Scientist: A histidine sits on a strand of the target, just before a glycine-rich loop, and a 79-residue helical minibinder is modelled against it. The target is UPF0235 protein A11Q_525, from Pseudobdellovibrionaceae.

Target sequence: MKLKVLIQPNAKKSEAIGLHDGAVKIKIKAPPVDGAANEALIAFISKTLSIPKKNVTILHGHTGRNKLLEIDYDANVDDVIRLLCQDR

Starting binder: SQEELDLRFFELLDTFDAAIRRFKENGFTDLLARAGAAFEELDGMKLNFDTEEEYEAKMARLDRFFAIVERLIAEGANQ

Predicted starting complex, target first:
Amino acid sequence: MKLKVLIQPNAKKSEAIGLHDGAVKIKIKAPPVDGAANEALIAFISKTLSIPKKNVTILHGHTGRNKLLEIDYDANVDDVIRLLCQDR
Amino acid sequence: SQEELDLRFFELLDTFDAAIRRFKENGFTDLLARAGAAFEELDGMKLNFDTEEEYEAKMARLDRFFAIVERLIAEGANQ
Repeated sequence: MKLKVLIQPNAKKSEAIGLHDGAVKIKIKAPPVDGAANEALIAFISKTLSIPKKNVTILHGHTGRNKLLEIDYDANVDDVIRLLCQDR
Repeated sequence: SQEELDLRFFELLDTFDAAIRRFKENGFTDLLARAGAAFEELDGMKLNFDTEEEYEAKMARLDRFFAIVERLIAEGANQ
């Protein structure tokens, strides 16, 4: 499934805070350097959905805050958003 | 349509990523700085819209940014 996200680096903890403007806004505990924030995003999705990191791919937007993810996970987008935001 | 805006936006990001990588690899620091400055106006762009007017405005922003990126790529090819 595909998921639009908007990341916010330099957070104290990684957490999804909800659907904002058509994308899931995700705070990421990592500096705003591309490699660190991207790896932390993949780890957050992998841990929260209990799936391997290889099942989470950044398809587009490796630079910047807008990203399109491919997630190999058998659920629709609404269910994934619900699961990501449960820790709130 | 939302799918058309999303496709245009993420295709543009792929073009931008490739340009940035090339400028870094070749030491084109002026082009890299100009590309980065242009991208600041796009980064974090809201992709949803409520009206046809908003859609057309967002598409126009993407077209203007694409033109800037294409010009910078062409300038790099002449270096």

Colleague: That histidine is H60. The site also takes in the target's strand residues K4 and N66 to L68, the loop from G61 to R65, and another loop at D21 and G22. Every structure and binding effect here is computed, not measured.

Scientist: Each trial mutates the parent sequence, the best binder so far. Take Q2R, in the binder's first helix, where Q2 grazes target K4. What is the consequence for binding?

Colleague: Reduced binding is predicted, so the parent stays. R2 makes no lasting contact, and binder D6 stops packing against K4, although binder D17 picks up target H62. A positive charge near that lysine may be unwelcome.

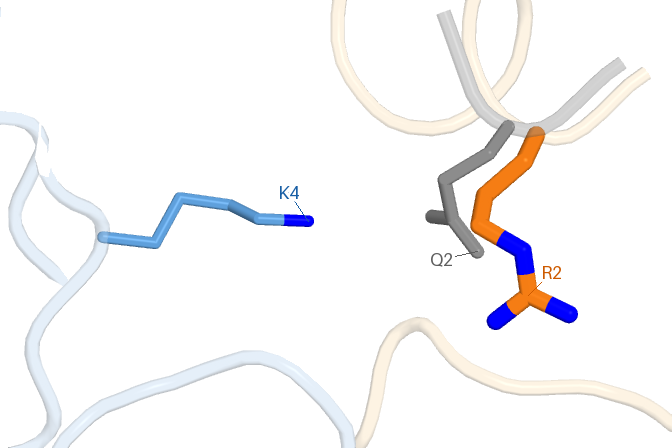
Q2R beside target K4, with the old side chain gray, the new one orange and target residues blue, as in all the close-ups. Throughout, dashed lines are the polar contacts of just the one model drawn; the text counts only contacts that most of the models share.

Scientist: In the second helix, D43 lies against target G64 and R65, with a salt bridge and backbone hydrogen bonds to the arginine. G44 bonds through its backbone to target N66. Is D43G+G44M an upgrade?

Colleague: No, a large predicted downgrade, with no reliable bound arrangement. Glycine cannot form the salt bridge, and methionine may crowd a close backbone approach. Either could be responsible.

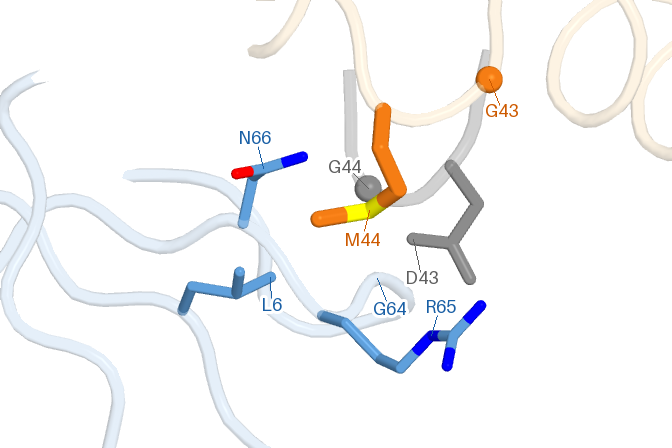
D43G+G44M with target G64, R65 and N66.

Scientist: F9, in the first helix, rests on target N66, while loop residue L47 brushes target K4 and D21. How does F9I+L47T affect the favourability of binding?

Colleague: It goes down sharply in the prediction, and the binder's placement becomes uncertain. Isoleucine may be a poor substitute for a flat ring against N66, but the two mutations cannot be separated.

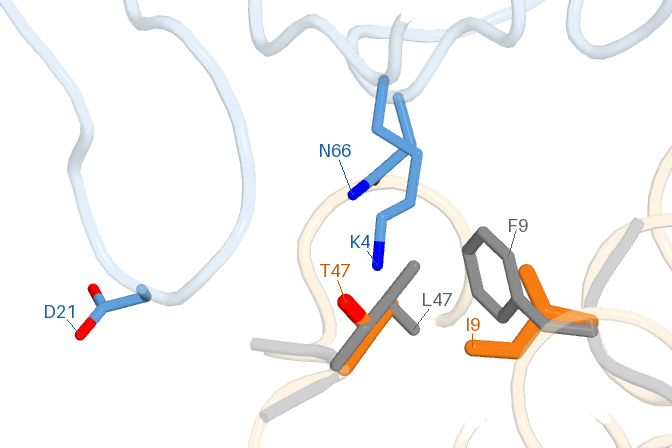
F9I+L47T overlaid on the parent's pose, with target K4, D21 and N66.

Scientist: F9L+L42E changes that same ring, along with a second-helix leucine that only skims target N66. Is it an improvement?

Colleague: No, a severe predicted regression, without a trustworthy complex. Both pairs that remove F9 fare badly, which suggests the ring matters, though a charge at 42 could also disturb the binder's own packing.

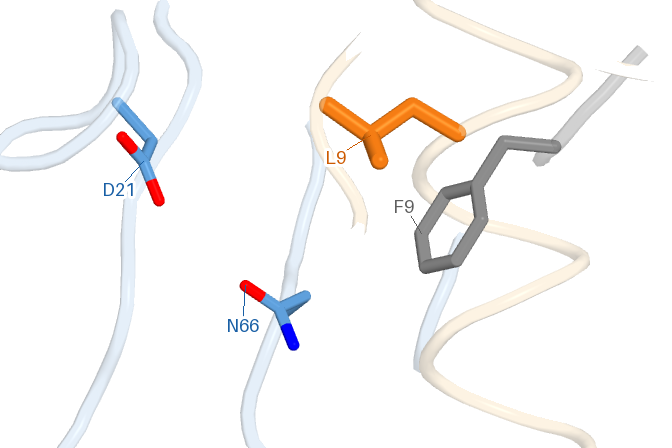
F9L with target D21 and N66.

Scientist: In the first helix, F10 packs against target K4, H60, K67 and L68, and D14 touches and hydrogen-bonds to H60. Does F10L+D14Y lose affinity?

Colleague: Yes, a great deal of predicted affinity is lost, and no convincing fit emerges. Leucine offers less surface than phenylalanine, and tyrosine probably cannot reproduce aspartate's short reach to the histidine. This trial cannot apportion the damage.

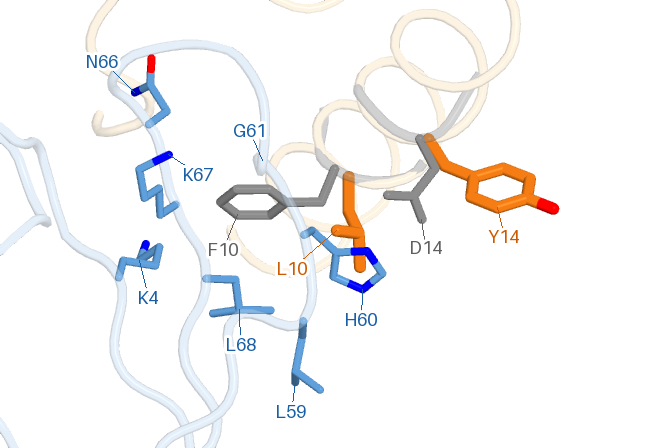
F10L+D14Y overlaid on the parent's pose, with target K4, H60, K67 and L68.

Scientist: F39, in the second helix, lies against target T63 and G64. Would you expect F39H to improve, impair or maintain binding?

Colleague: It is predicted to maintain it, and the parent stays. H39 only grazes those residues. Elsewhere, binder F10 reaches target N66, binder D17 packs against T63, and the backbone bond of binder D43 moves from R65 to N66. Binder L13 loses target G61, and binder G44 loses its bond to N66. The gains and losses seem to cancel.

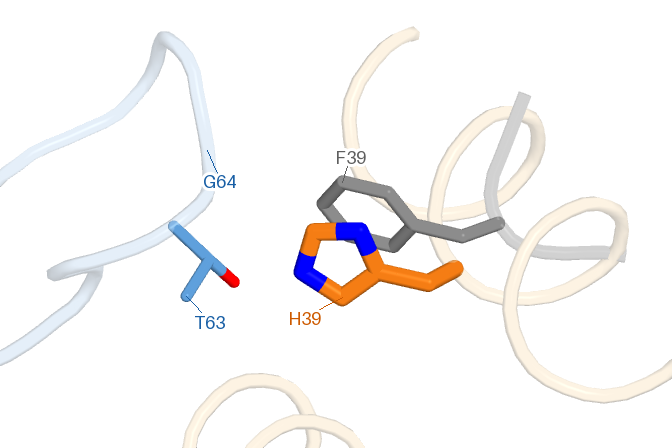
F39H with target T63 and G64.

Scientist: D17, in the first helix, hydrogen-bonds to target T63. What does D17F do to binding?

Colleague: Greatly reduced binding is predicted, with no dependable docking. Phenylalanine cannot make that side-chain bond, and its ring may be too large beside the loop.

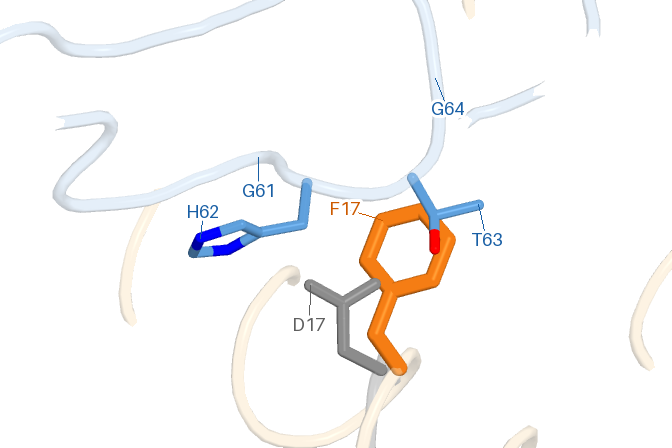
D17F overlaid on the parent's pose, with target G61 to G64.

Scientist: D17G replaces the same partner of target T63 with the smallest residue. Is that an upgrade?

Colleague: No, a steep predicted downgrade, and the binding mode is again unresolved. Bulk alone therefore cannot explain this position. Both replacements remove a polar side chain, and glycine may also loosen the helix.

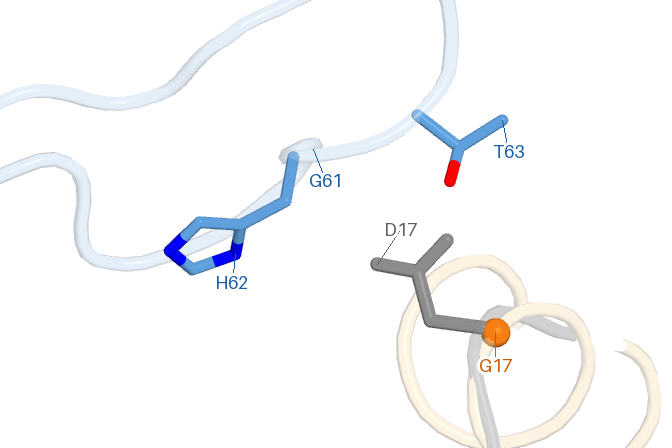
D17G overlaid on the parent's pose, with target G61, H62 and T63.

Scientist: D6E+D17Y alters that contact with target T63 and also first-helix D6, which packs against target K4 and forms a salt bridge with it. How is the favourability of binding affected?

Colleague: The computed favourability falls a long way, leaving no credible complex. Glutamate keeps the charge but lengthens the reach, while tyrosine's hydroxyl sits much farther out than aspartate's oxygens. The result resembles D17F, but says little about D6E alone.

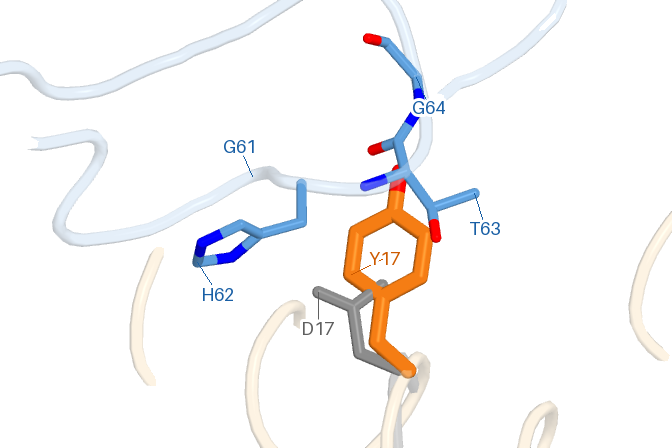
D6E+D17Y overlaid on the parent's pose, showing position 17 with target G61 to G64.

Scientist: F10L+L47F changes the ring lying on target K4, H60, K67 and L68, and the leucine at the edge of K4 and D21. Does it represent an improvement?

Colleague: No, a major predicted regression, with the binder's position in doubt. F10L now appears in two poor pairs, which makes it a suspect, though a ring at 47 could cause trouble of its own.

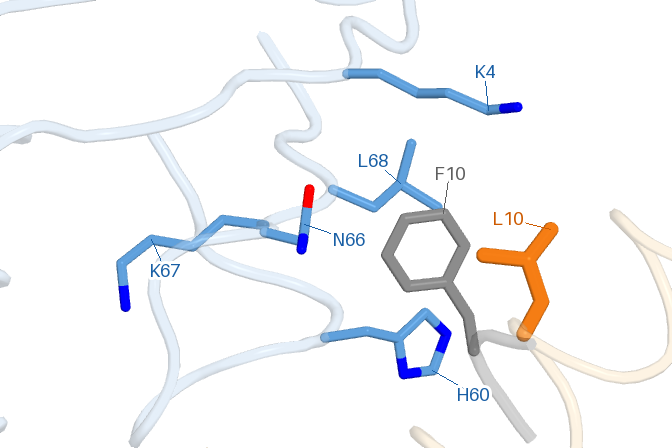
F10L with target K4, H60, N66, K67 and L68.

Scientist: L42P+D43Y replaces the light touch on target N66 and the aspartate holding target G64 and R65. Does it lose affinity?

Colleague: Yes, predicted affinity drops heavily, and no firm arrangement appears. Proline tends to break helices, and tyrosine lacks the charge to pair with R65. Either is a plausible cause.

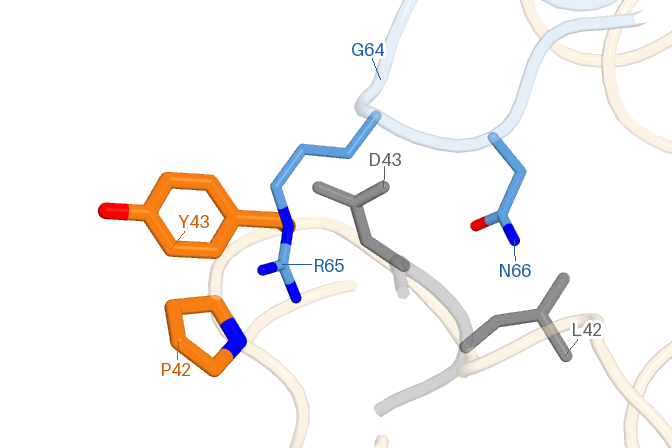
L42P+D43Y overlaid on the parent's pose, with target G64, R65 and N66.

Scientist: F39H+N48Q changes the ring against target T63 and G64, plus a loop asparagine resting on target D21. What is your estimate?

Colleague: It is predicted to improve binding, and becomes the parent sequence. Q48 packs against D21 and G22, bonds to D21 through its own backbone, and hydrogen-bonds to the backbone of G22. H39 barely reaches the target, and the other shifts match F39H alone. Since that mutation was neutral, the gain probably comes from glutamine's longer reach, at least alongside H39.

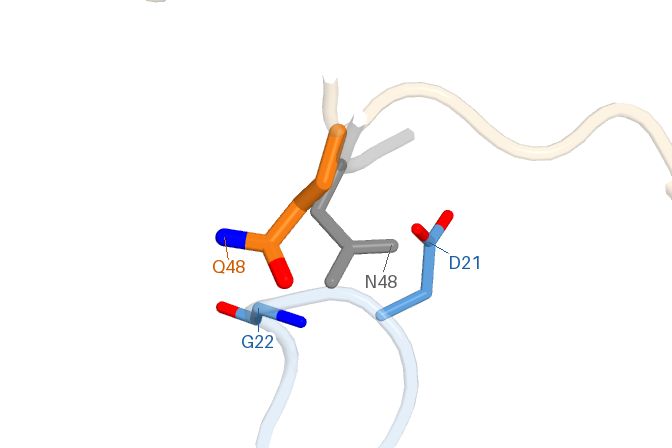
N48Q with target D21 and G22.

Scientist: In this parent, L47 makes a backbone hydrogen bond to target D21. What is the consequence of L47H?

Colleague: Reduced binding is predicted, so L47H is dropped. H47 keeps the backbone bond and adds nothing. The contacts do not explain the loss, though a rigid ring may fit awkwardly here.

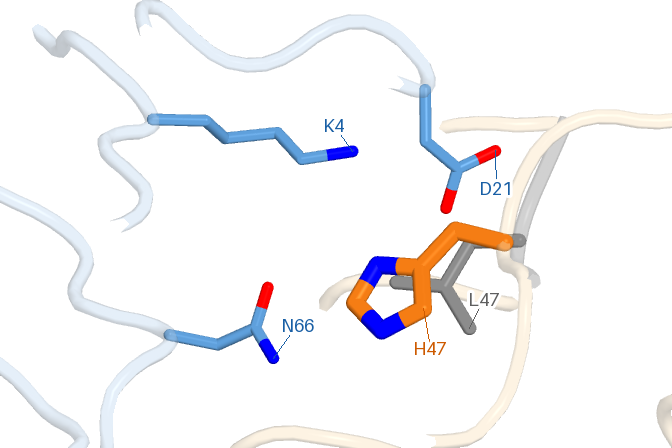
L47H with target K4, D21 and N66.

Scientist: F10 now touches target N66 as well as K4, H60, K67 and L68. Is F10A an upgrade?

Colleague: No, a drastic predicted downgrade, with no settled placement. A methyl group presumably leaves a gap where the ring covered the histidine, the leucine and the hydrocarbon parts of the lysines.

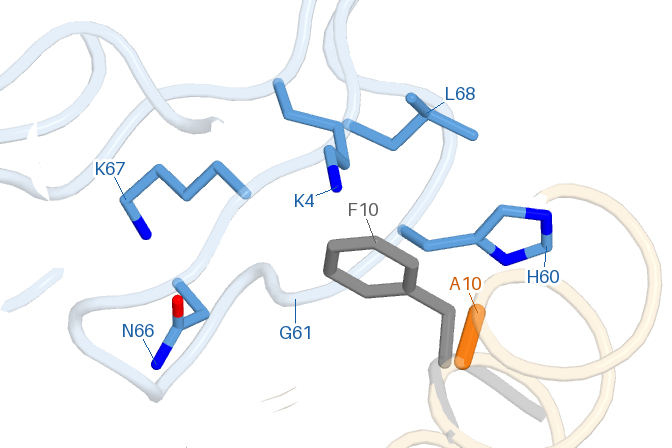
F10A overlaid on the parent's pose, with target K4, H60, N66, K67 and L68.

Scientist: The binder's own F66, in its third helix, has no persistent contact with the target. How does F66R affect the favourability of binding?

Colleague: It is essentially unaffected in the prediction, and the parent stays. R66 makes no lasting contact either, which probably explains why such a large chemical change matters so little.

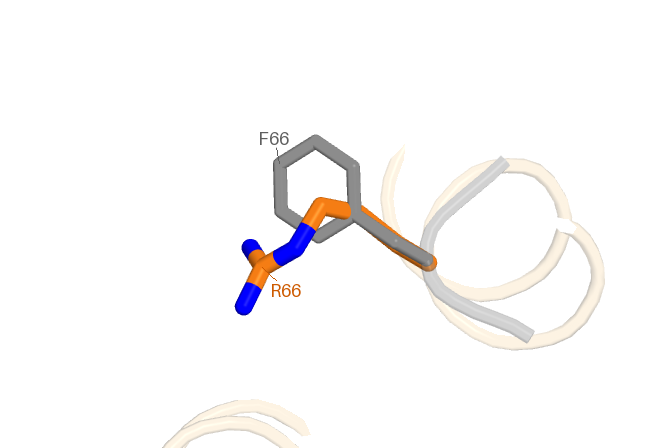
F66R, with no target residue close enough to be drawn.

Scientist: F10L by itself swaps the ring spanning target K4, H60 and N66 to L68 for another hydrophobic side chain. Is that an improvement?

Colleague: No, a large predicted regression, and the complex is uncertain. This isolates the mutation shared by two earlier pairs. Being hydrophobic is apparently insufficient, and the patch seems to need a broad, flat ring.

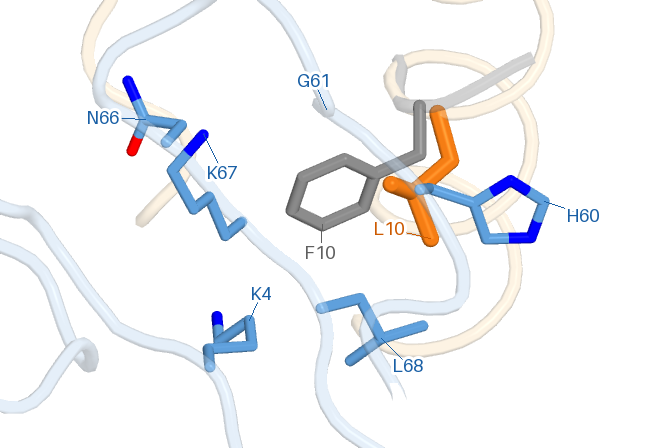
F10L overlaid on the parent's pose, with target K4, H60, N66, K67 and L68.

Scientist: L47Q changes the loop leucine whose backbone bonds to target D21. Does it lose affinity?

Colleague: No, it gains predicted affinity and becomes the parent sequence. Q47 retains the backbone bond and adds hydrogen bonds to target K4 and D21. A flexible amide can accept from lysine and donate to aspartate, which leucine cannot do and histidine apparently lacks the geometry for.

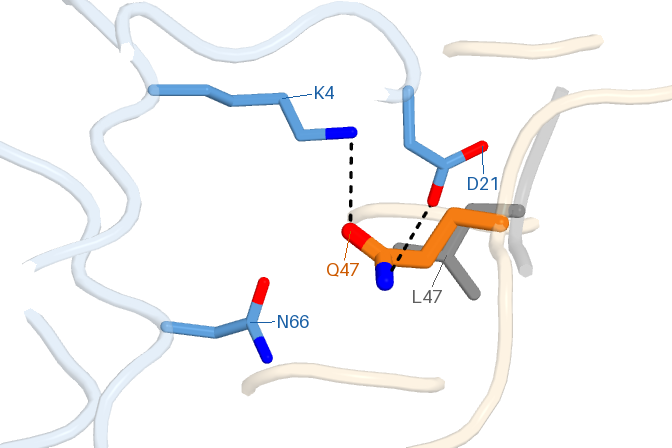
L47Q with target K4, D21 and N66.

Scientist: D17 currently packs against target T63 and hydrogen-bonds to it. Is D17T expected to improve, impair or maintain binding?

Colleague: Predicted binding improves, and the mutation is carried forward. T17 makes the same kinds of contact, so those alone do not explain the gain. Threonine stays compact and polar, unlike the aromatics, and keeps a bonding group that glycine lacks. Shedding a charge may make it easier to bury.

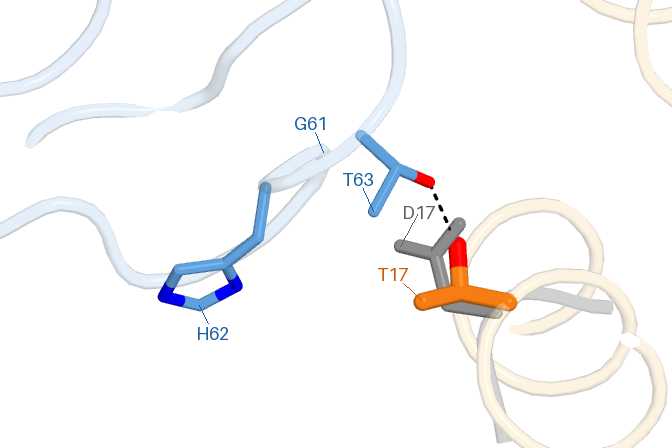
D17T with target G61, H62 and T63.

Scientist: In this parent, F10 still lies across target K4, H60 and N66 to L68. What does F10L do here?

Colleague: Greatly reduced binding is predicted, again without a reliable pose, so F10 stays. The gains at 17 and 47 do not appear to compensate for the missing ring.

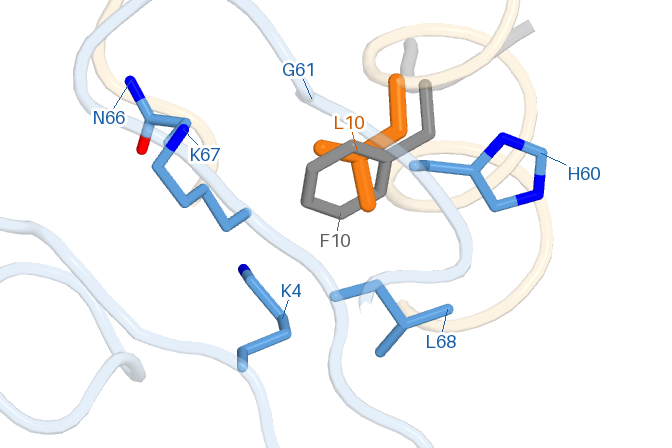
F10L with target K4, H60, N66, K67 and L68.

Scientist: Which design comes out best overall?

Colleague: The one carrying D17T+F39H+L47Q+N48Q. Its predicted binding is far better than that of the starting binder, and its interface is modelled with confidence.

Final binder: SQEELDLRFFELLDTFTAAIRRFKENGFTDLLARAGAAHEELDGMKQQFDTEEEYEAKMARLDRFFAIVERLIAEGANQ

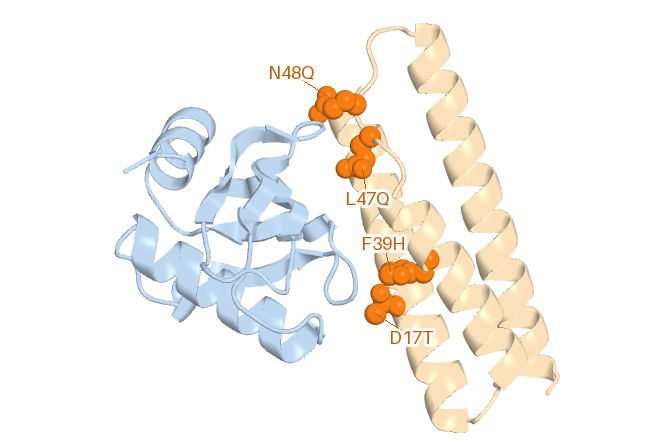
The final complex, with the target pale blue, the binder pale orange and the changed side chains as orange spheres.

Scientist: So what does this target want from a binder?

Colleague: The predictions favor phenylalanine at binder position 10, spread over target K4, H60 and N66 to L68. They favor a small hydrogen-bonding residue at 17, preferably threonine, against target T63. They also favor glutamines at 47 and 48, the first linking target K4 and D21, the second lying against D21 and G22.

The best model also keeps binder F9 on target N66 and binder K46 on target D21. Binder aspartates 6, 14 and 43 meet target K4, H60 and R65 respectively, with D43 also bonding to N66. F9 and those aspartates change only in paired mutations, so their individual importance is less certain.

Binder position 39 tolerates histidine and 66 tolerates arginine. The predictions argue against shrinking F10, placing glycine or an aromatic at 17, or introducing histidine at 47 or arginine at 2.